Interviewer: The target is a nuclear transport factor 2 family protein from Pleioneaceae.

Target sequence: MNKLFKTLQVVGVILLINSNMIAKAQAACDDPAAAVMRIMNCIENENAFCAASGYASNFAKYHNTLDTDTNRPGYFFWLGAFLFIDFELEFDHVVNVAENQVSMRYIETVTFNDGEVFTQYEHALVTVNNSCRMEMWDQYGDNKEQQDVDDKAATLFPF

Starting minibinder: DDLEEELDGLEMMYEILMLYYNHFSKLIEQYKKNPDDPESKDILKDLEKQFEKIQKKLKELEEEINEVEEEIEEEEEEEE

Predicted complex (target, then binder):
Amino acid sequence: MNKLFKTLQVVGVILLINSNMIAKAQAACDDPAAAVMRIMNCIENENAFCAASGYASNFAKYHNTLDTDTNRPGYFFWLGAFLFIDFELEFDHVVNVAENQVSMRYIETVTFNDGEVFTQYEHALVTVNNSCRMEMWDQYGDNKEQQDVDDKAATLFPF
Amino acid sequence: DDLEEELDGLEMMYEILMLYYNHFSKLIEQYKKNPDDPESKDILKDLEKQFEKIQKKLKELEEEINEVEEEIEEEEEEEE
Repeated sequence: MNKLFKTLQVVGVILLINSNMIAKAQAACDDPAAAVMRIMNCIENENAFCAASGYASNFAKYHNTLDTDTNRPGYFFWLGAFLFIDFELEFDHVVNVAENQVSMRYIETVTFNDGEVFTQYEHALVTVNNSCRMEMWDQYGDNKEQQDVDDKAATLFPF
Repeated sequence: DDLEEELDGLEMMYEILMLYYNHFSKLIEQYKKNPDDPESKDILKDLEKQFEKIQKKLKELEEEINEVEEEIEEEEEEEE
């Protein structure tokens, strides 16, 4: 009697705990646009630490929806470069367009230490995961504008 | 779970900054071999400034990583 009753009580408690824990469905990111903007502000303030925490381990970046295979390690080279260049964004709009998805249009200005300035006009479609960490950044912009920035950066940093 | 994802990002950033450290160290070494070039002195000064910045950032990042690791250990002990 005591063993059976104690077993039923322990199983009942375990089931109640599991039922409560099972009911927590993994919710989507509450405000994807705000999460992305927080990360962009980290970069603009040269705070690579808060920026780095905003990227999921499976993060990938694309340019013009092509097979660009820049992944999180490759992008983190740019986070390193942003410690040495002035990075400014001016947003036209930042809008939640679907679950975990943000559309944004912006002007990016990059100023290198020798005073050279590059301006890019871009649109991005960004996907975040349910923890509000970026999984995908699909950037649309002028290929020559991007190439000019990339070429300059490659003369200075270990790309 | 959330702390572990934060730690993963910080550790990746540390690895990347170590590559920057090695990059600037090699460039500094190369420019020291050409002391007669008048532009080398100015470039070397700028490289050494960038190298100091990388060293400072690596130290700050190491401290942040240690802090997050301690938080993870505290959570594991509380769950026991």

Designer: The structures here are computer models, and every effect on binding is predicted from them rather than measured.

Interviewer: The first trial pairs E5→D in the binder's first helix with E60→R in its second. E5 forms a salt bridge with target R133, and E60 rests against target F49. Do these swaps weaken binding?

Designer: Yes, they are predicted to. R60 still meets F49 and D5 still meets R133, but both position 5 and binder D2 lose their salt bridges to R133. The shorter aspartate may reach poorly, though either swap could be responsible. The starting design remains the baseline.

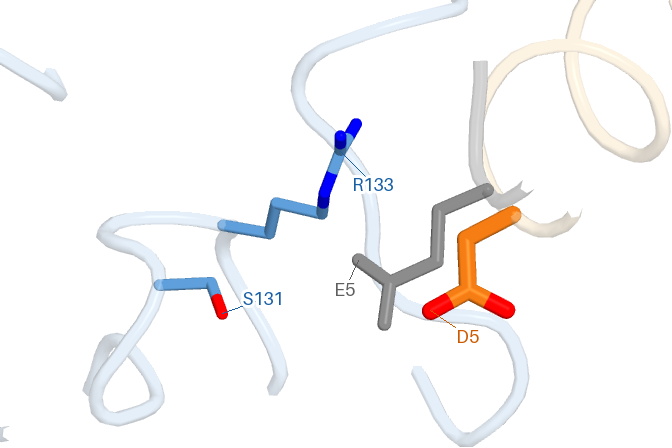
E5→D beside target S131 and R133, with the old side chain gray, the new one orange and target residues blue. Throughout, dashed lines are the polar contacts of just the one model drawn; a bond that most other predictions lack is treated as absent in the text.

Interviewer: Next come M12→L and L47→Y. M12, in the first helix, lies against target P73 and F76, while L47, in the second, has no steady target contact. Give me a call: keep, cut, or indifferent?

Designer: Keep; predicted binding improves, and both swaps enter the baseline. L12 retains those neighbours and adds target R72, while binder E5 gains a hydrogen bond to the backbone of target S57. Y47 makes no steady contact either. A snugger leucine is a plausible explanation, but the swaps are not tested separately.

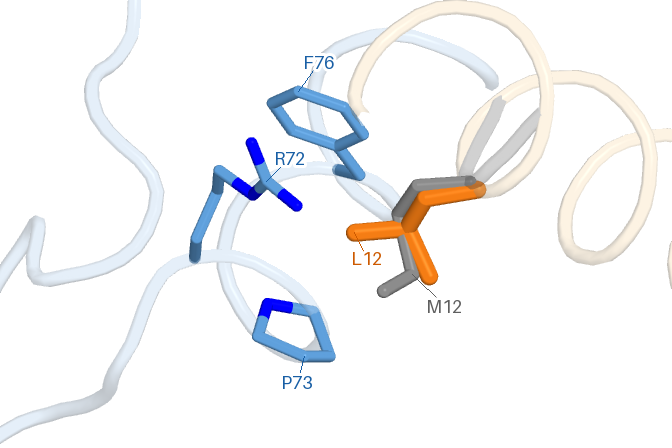
M12→L with target R72, P73 and F76.

Interviewer: Y20, in the first helix, hydrogen-bonds to the backbone of target F77 and A81, and nestles among those residues, G80, F84, F157 and P158. What consequence does Y20→I have for binding?

Designer: Predicted binding becomes much weaker. Isoleucine loses both hydrogen bonds and the contacts with A81 and P158, and binder L19 comes away from target F77. The site seems to need tyrosine's long ring and the hydroxyl at its tip.

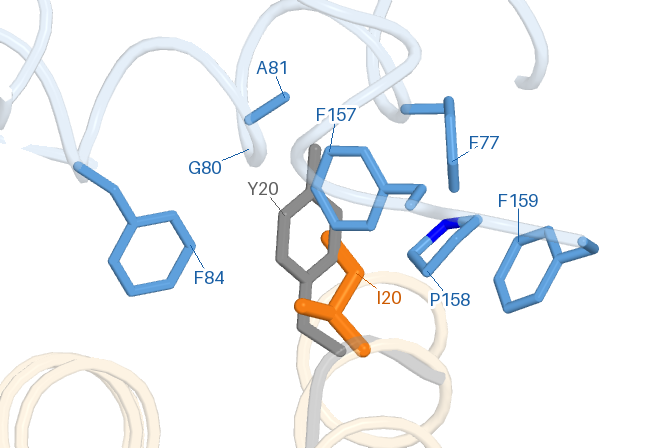
Y20→I among target F77, G80, A81, F84, F157, P158 and F159.

Interviewer: In the second helix, K53 forms a salt bridge with target E46, hydrogen-bonds to the L83 backbone and touches F84. What is your verdict on K53→W: a help, a hindrance, or neither?

Designer: A large hindrance in the prediction. Tryptophan leans on L83 and F84 but makes neither polar link, and several other binder contacts slip. Added hydrophobic bulk apparently cannot replace lysine's charged tip.

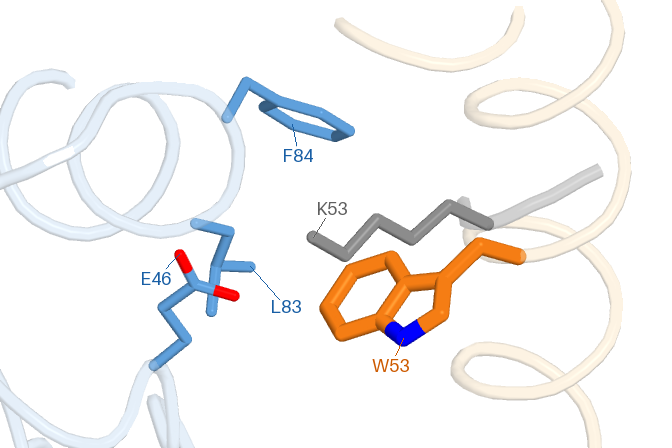
K53→W with target E46, L83 and F84.

Interviewer: H23, in the first helix, hydrogen-bonds to the backbone of target L156 and sits against F157 and P158. Does H23→T improve complementarity?

Designer: No, modelled binding worsens. T23 touches P158 and F159, but loses F157 and the hydrogen bond. Binder Y20 and F24 also give up some contacts. Threonine is probably too short to hold this end of the target as histidine does.

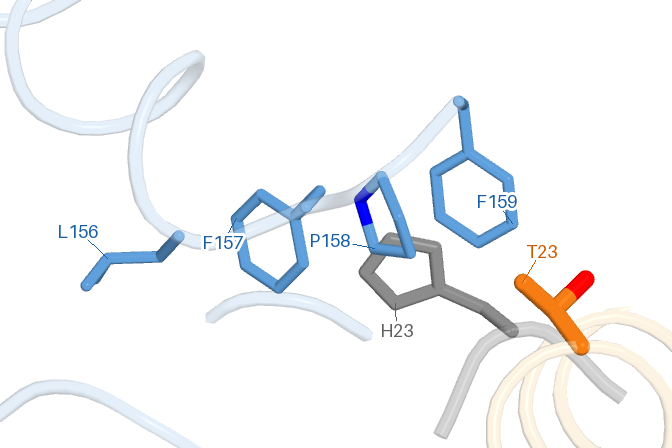
H23→T beside target L156, F157, P158 and F159.

Interviewer: In the baseline, E5 touches target R133 and hydrogen-bonds to the S57 backbone. Does E5→Q weaken binding?

Designer: No, predicted binding looks about the same, and the baseline keeps E5. Glutamine stays against R133 without the S57 bond. That suggests neither the bond nor the negative charge contributes much in this design.

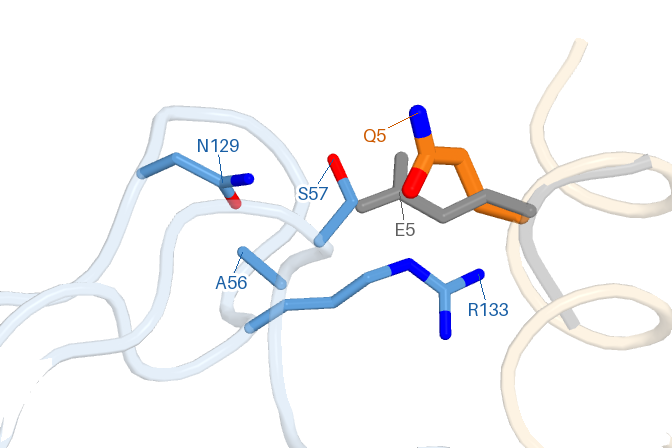
E5→Q near target A56, S57, N129 and R133.

Interviewer: I16, midway along the first helix, rests on target F76 and F77. Your call on I16→L: keep, cut, or indifferent?

Designer: Cut; predicted binding worsens sharply. The variant has no reliable modelled placement on the target, so its contacts cannot explain the result. Leucine is the same size as isoleucine but branches farther from the backbone, so shape may be critical here.

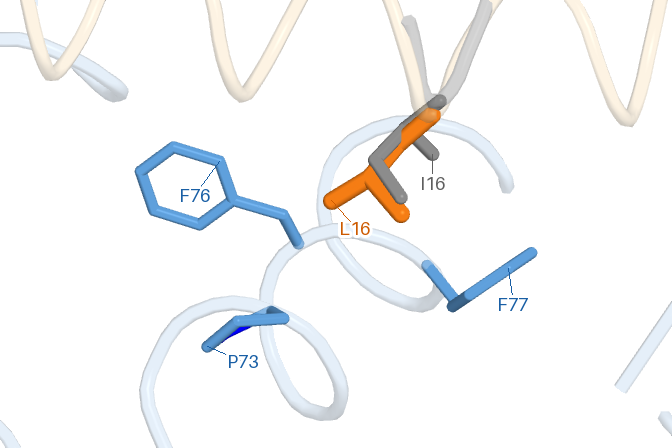
I16→L with target P73, F76 and F77, the variant laid onto the earlier design's pose.

Interviewer: Now take D2→L with Y20→L. Near the binder's start, D2 makes a salt bridge and a backbone hydrogen bond with target R133. Y20 has its two hydrogen bonds and aromatic neighbours. What do these swaps do to binding?

Designer: It is predicted to become far weaker, and no trustworthy arrangement of the complex emerges. Leucine supplies neither aspartate's charge nor tyrosine's hydroxyl. The result agrees with Y20→I, though D2→L may share the blame.

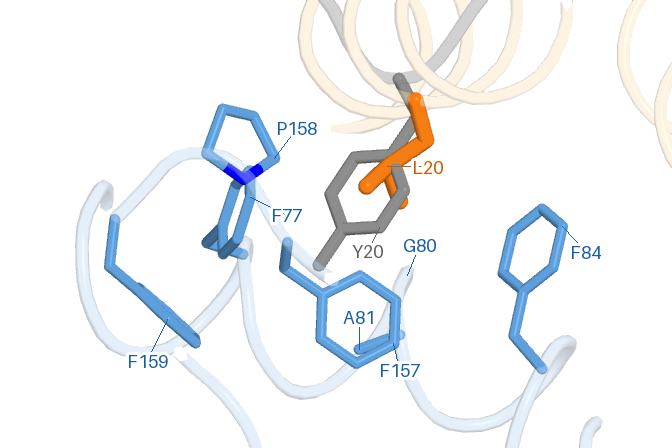
Y20→L with target F77, G80, A81, F84, F157, P158 and F159.

Interviewer: Q50→N and K53→D are both in the second helix. Q50 touches target F84, as does K53, which also bonds to E46 and L83. Are they a help, a hindrance, or neither?

Designer: A predicted hindrance. N50 keeps F84, but D53 only grazes it and makes neither polar link. Binder H23 also loses its bond to target L156. A short acid seems a poor partner for E46, although Q50→N could contribute too.

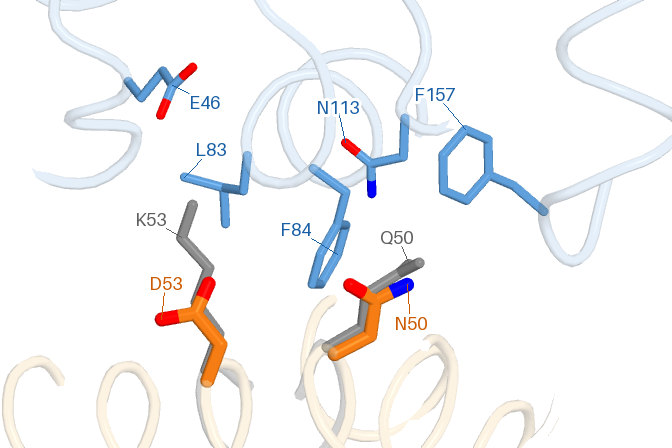
K53→D and Q50→N with target E46, L83, F84, N113 and F157.

Interviewer: Binder L12 lies against target R72, P73 and F76. Does L12→N improve the fit?

Designer: No, computed binding worsens. Asparagine gains a hydrogen bond to R72 and keeps F76, but leaves P73, and contacts shift elsewhere along the helix. Nonpolar coverage of this patch is probably worth more than the new bond.

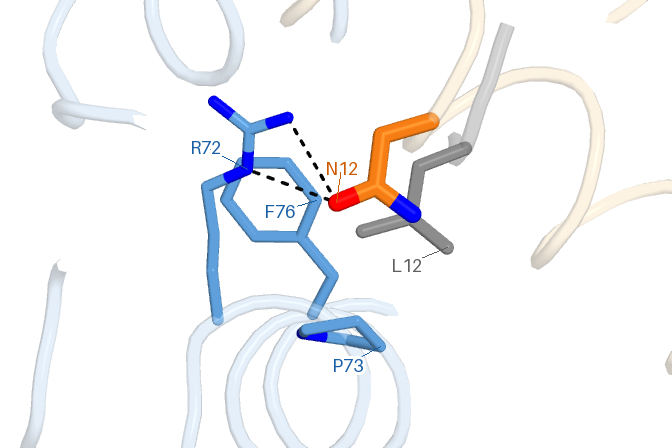
L12→N with target R72, P73 and F76.

Interviewer: G9, in the first helix, only brushes target A52, R72 and F76. Does G9→A weaken binding?

Designer: No, it strengthens predicted binding, and A9 joins the baseline. Alanine also brushes target S53 and Y55, while binder E5 loses its contacts with S57 and R133. Those changes hardly explain the gain. Alanine favors a helix more than glycine does, and its methyl group may fill a small gap.

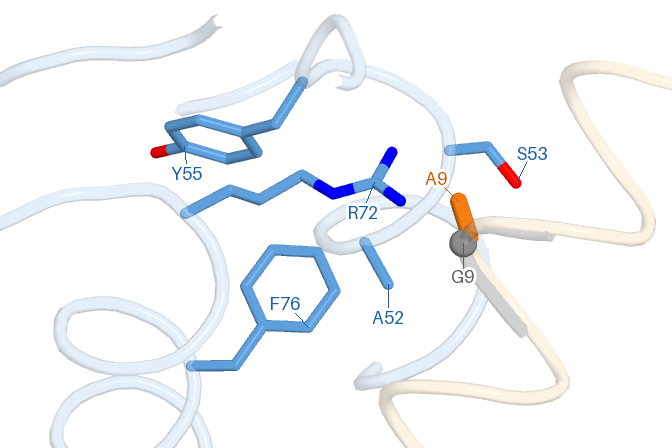
G9→A near target A52, S53, Y55, R72 and F76.

Interviewer: Binder Q50 sits against target F84. Give me a call on Q50→R: keep, cut, or indifferent?

Designer: Cut; binding is expected to worsen. Arginine still touches F84, but binder H23 and F24 both lose target F157, and H23 loses its L156 bond. The longer, charged side chain may unsettle that neighbouring stretch of the target.

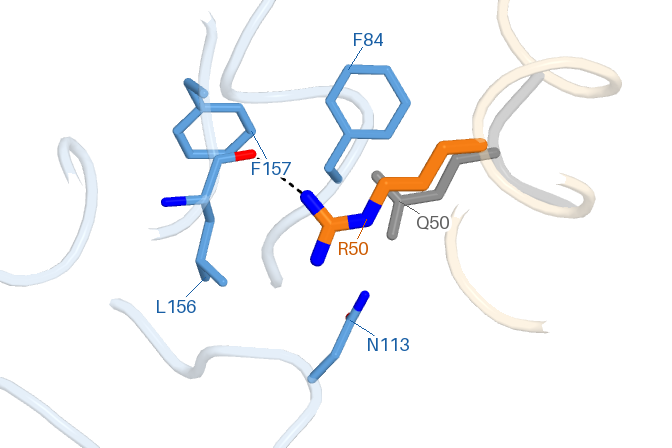
Q50→R with target F84, N113, L156 and F157.

Interviewer: Back to binder L12 and its patch of target R72, P73 and F76. What consequence does L12→F have?

Designer: Predicted binding becomes much weaker. The ring meets P73 and F76 but not R72. Farther along, binder Y20 loses its packing against target A81, and H23 loses L156 and F157. Hydrophobicity alone seems insufficient, and the larger ring may nudge the helix out of place.

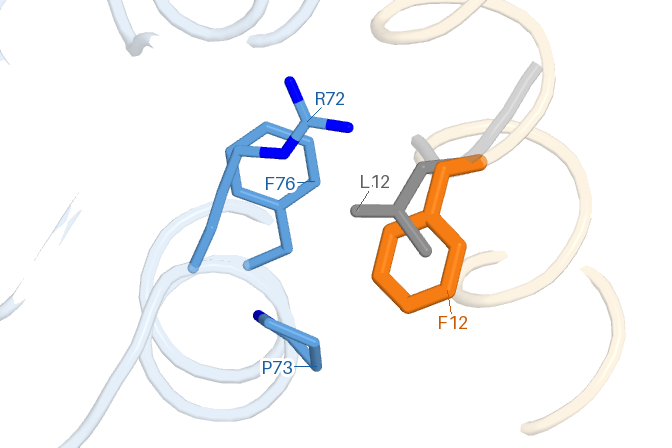
L12→F with target R72, P73 and F76.

Interviewer: I54, in the second helix, contacts target F84. Your verdict on I54→W: help, hindrance, or neither?

Designer: A major hindrance, by the prediction. W54 still meets F84, but binder Y20 loses that residue and its hold on target A81, hydrogen bond included. Binder E6 gains contacts with target F49 and S53, evidently too little to compensate. Tryptophan probably crowds the tyrosine's site.

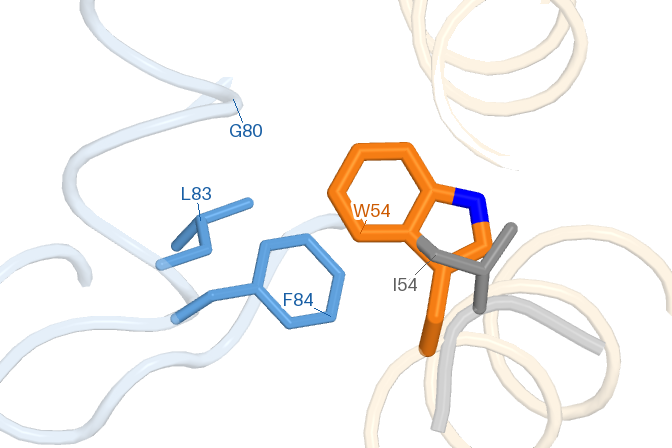
I54→W beside target G80, L83 and F84.

Interviewer: M13, in the first helix, fits against target A52, F76 and L79. Does M13→Q improve complementarity?

Designer: No, modelled binding worsens greatly. Glutamine only skims those residues and G80, while binder H23 and F24 lose their grip around target F157. Its length resembles methionine's, but a polar amide is likely unwelcome in such nonpolar surroundings.

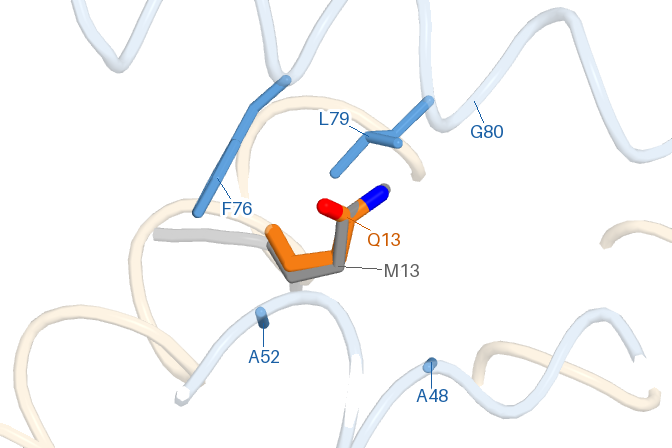
M13→Q among target A48, A52, F76, L79 and G80.

Interviewer: Consider L12→Q with Q50→L. L12 covers target R72, P73 and F76, and Q50 touches target F84. Does the pair weaken binding?

Designer: Yes, in the prediction it does. Q12 hydrogen-bonds to R72 and touches P73 and F76, and L50 keeps F84, but binder H23 loses target L156 and F157. As with asparagine, a bond to R72 brings no overall gain, though this trial cannot separate the two swaps.

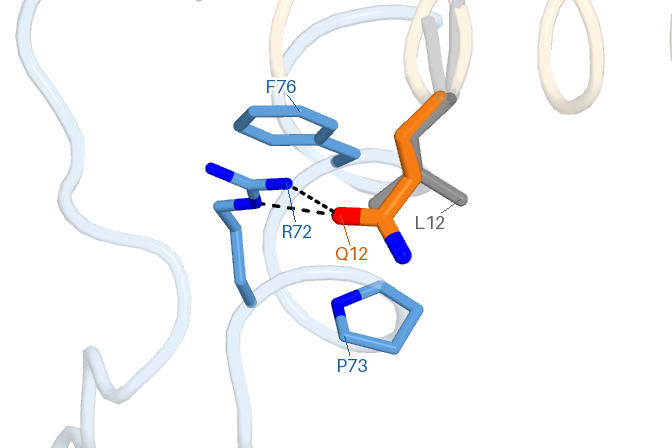
L12→Q with target R72, P73 and F76, the old binder laid onto the new pose.

Interviewer: Next are Y20→V and E64→M. Y20 bonds to target F77 and A81 amid the aromatic cluster, and E64, in the second helix, touches target F49. Keep, cut, or indifferent?

Designer: Cut; predicted binding falls steeply. M64 still meets F49, but V20 retains only F84 and F157, with neither hydrogen bond. E64→M is not tested alone, yet every variant with an aliphatic residue at position 20 fares badly, which points to the missing tyrosine.

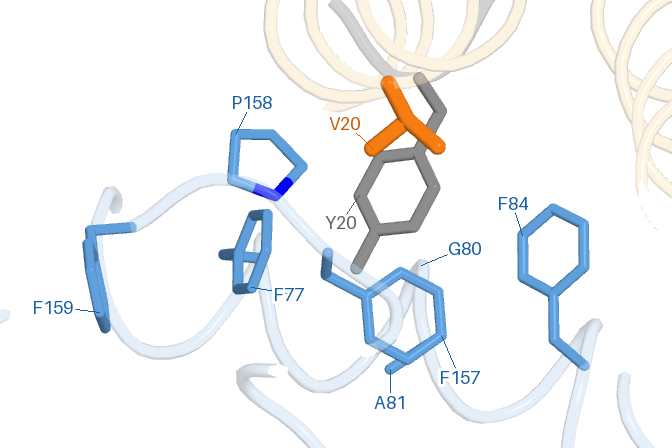
Y20→V with target F77, G80, A81, F84, F157, P158 and F159.

Interviewer: M13→F and Y21→K are both in the first helix. M13 contacts target A52, F76 and L79, and Y21 has no steady target contact. What is their consequence for binding?

Designer: Predicted binding becomes stronger, and both enter the baseline. F13 keeps methionine's neighbours and adds A48 and G80, while binder E6 gains a hydrogen bond to target S53. K21 has no steady contact. The ring plausibly fills the hollow beside those small residues, though Y21→K may play a part.

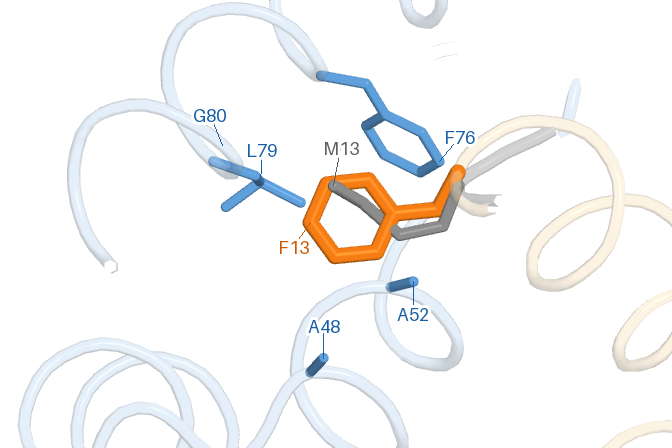
M13→F among target A48, A52, F76, L79 and G80.

Interviewer: Which design is best overall?

Designer: The one carrying G9→A, M12→L, M13→F, Y21→K and L47→Y. It has a confidently modelled interface and is predicted to bind far better than the start.

Final sequence: DDLEEELDALELFYEILMLYKNHFSKLIEQYKKNPDDPESKDILKDYEKQFEKIQKKLKELEEEINEVEEEIEEEEEEEE

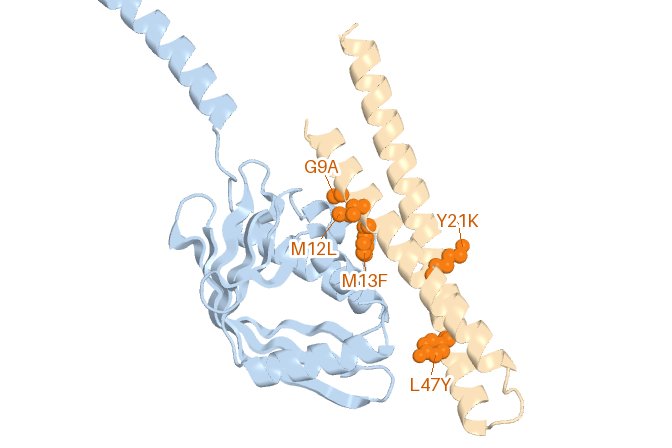
The whole final complex, with the target pale blue, the binder pale orange and side chains that differ from the start as orange spheres.

Interviewer: So what does this target want from a binder?

Designer: The predictions favor a first helix that lays closely fitted nonpolar side chains along the target's F76 and F77. On the binder, that means alanine at 9, leucine at 12 and isoleucine at 16. Position 13 wants a large hydrophobic residue, with phenylalanine in the best design.

The models also favor polar groups that reach the target's backbone: binder Y20 to F77 and A81, H23 to L156, and K53 to L83, with K53 also pairing with target E46. Binder Q50 and I54 flank target F84 and are best left as they are. At the edge, binder D2 and D8 pair with target R133 and R72, though neither is tested alone, and position 5 tolerates glutamine.

The predictions argue against polar residues at 12 or 13, aliphatic replacements for Y20, a short side chain at 23, arginine at 50, loss of the lysine at 53, and bulky rings at 12 or 54. Even leucine for isoleucine at 16 is disfavored, so shape appears to matter as much as chemical class.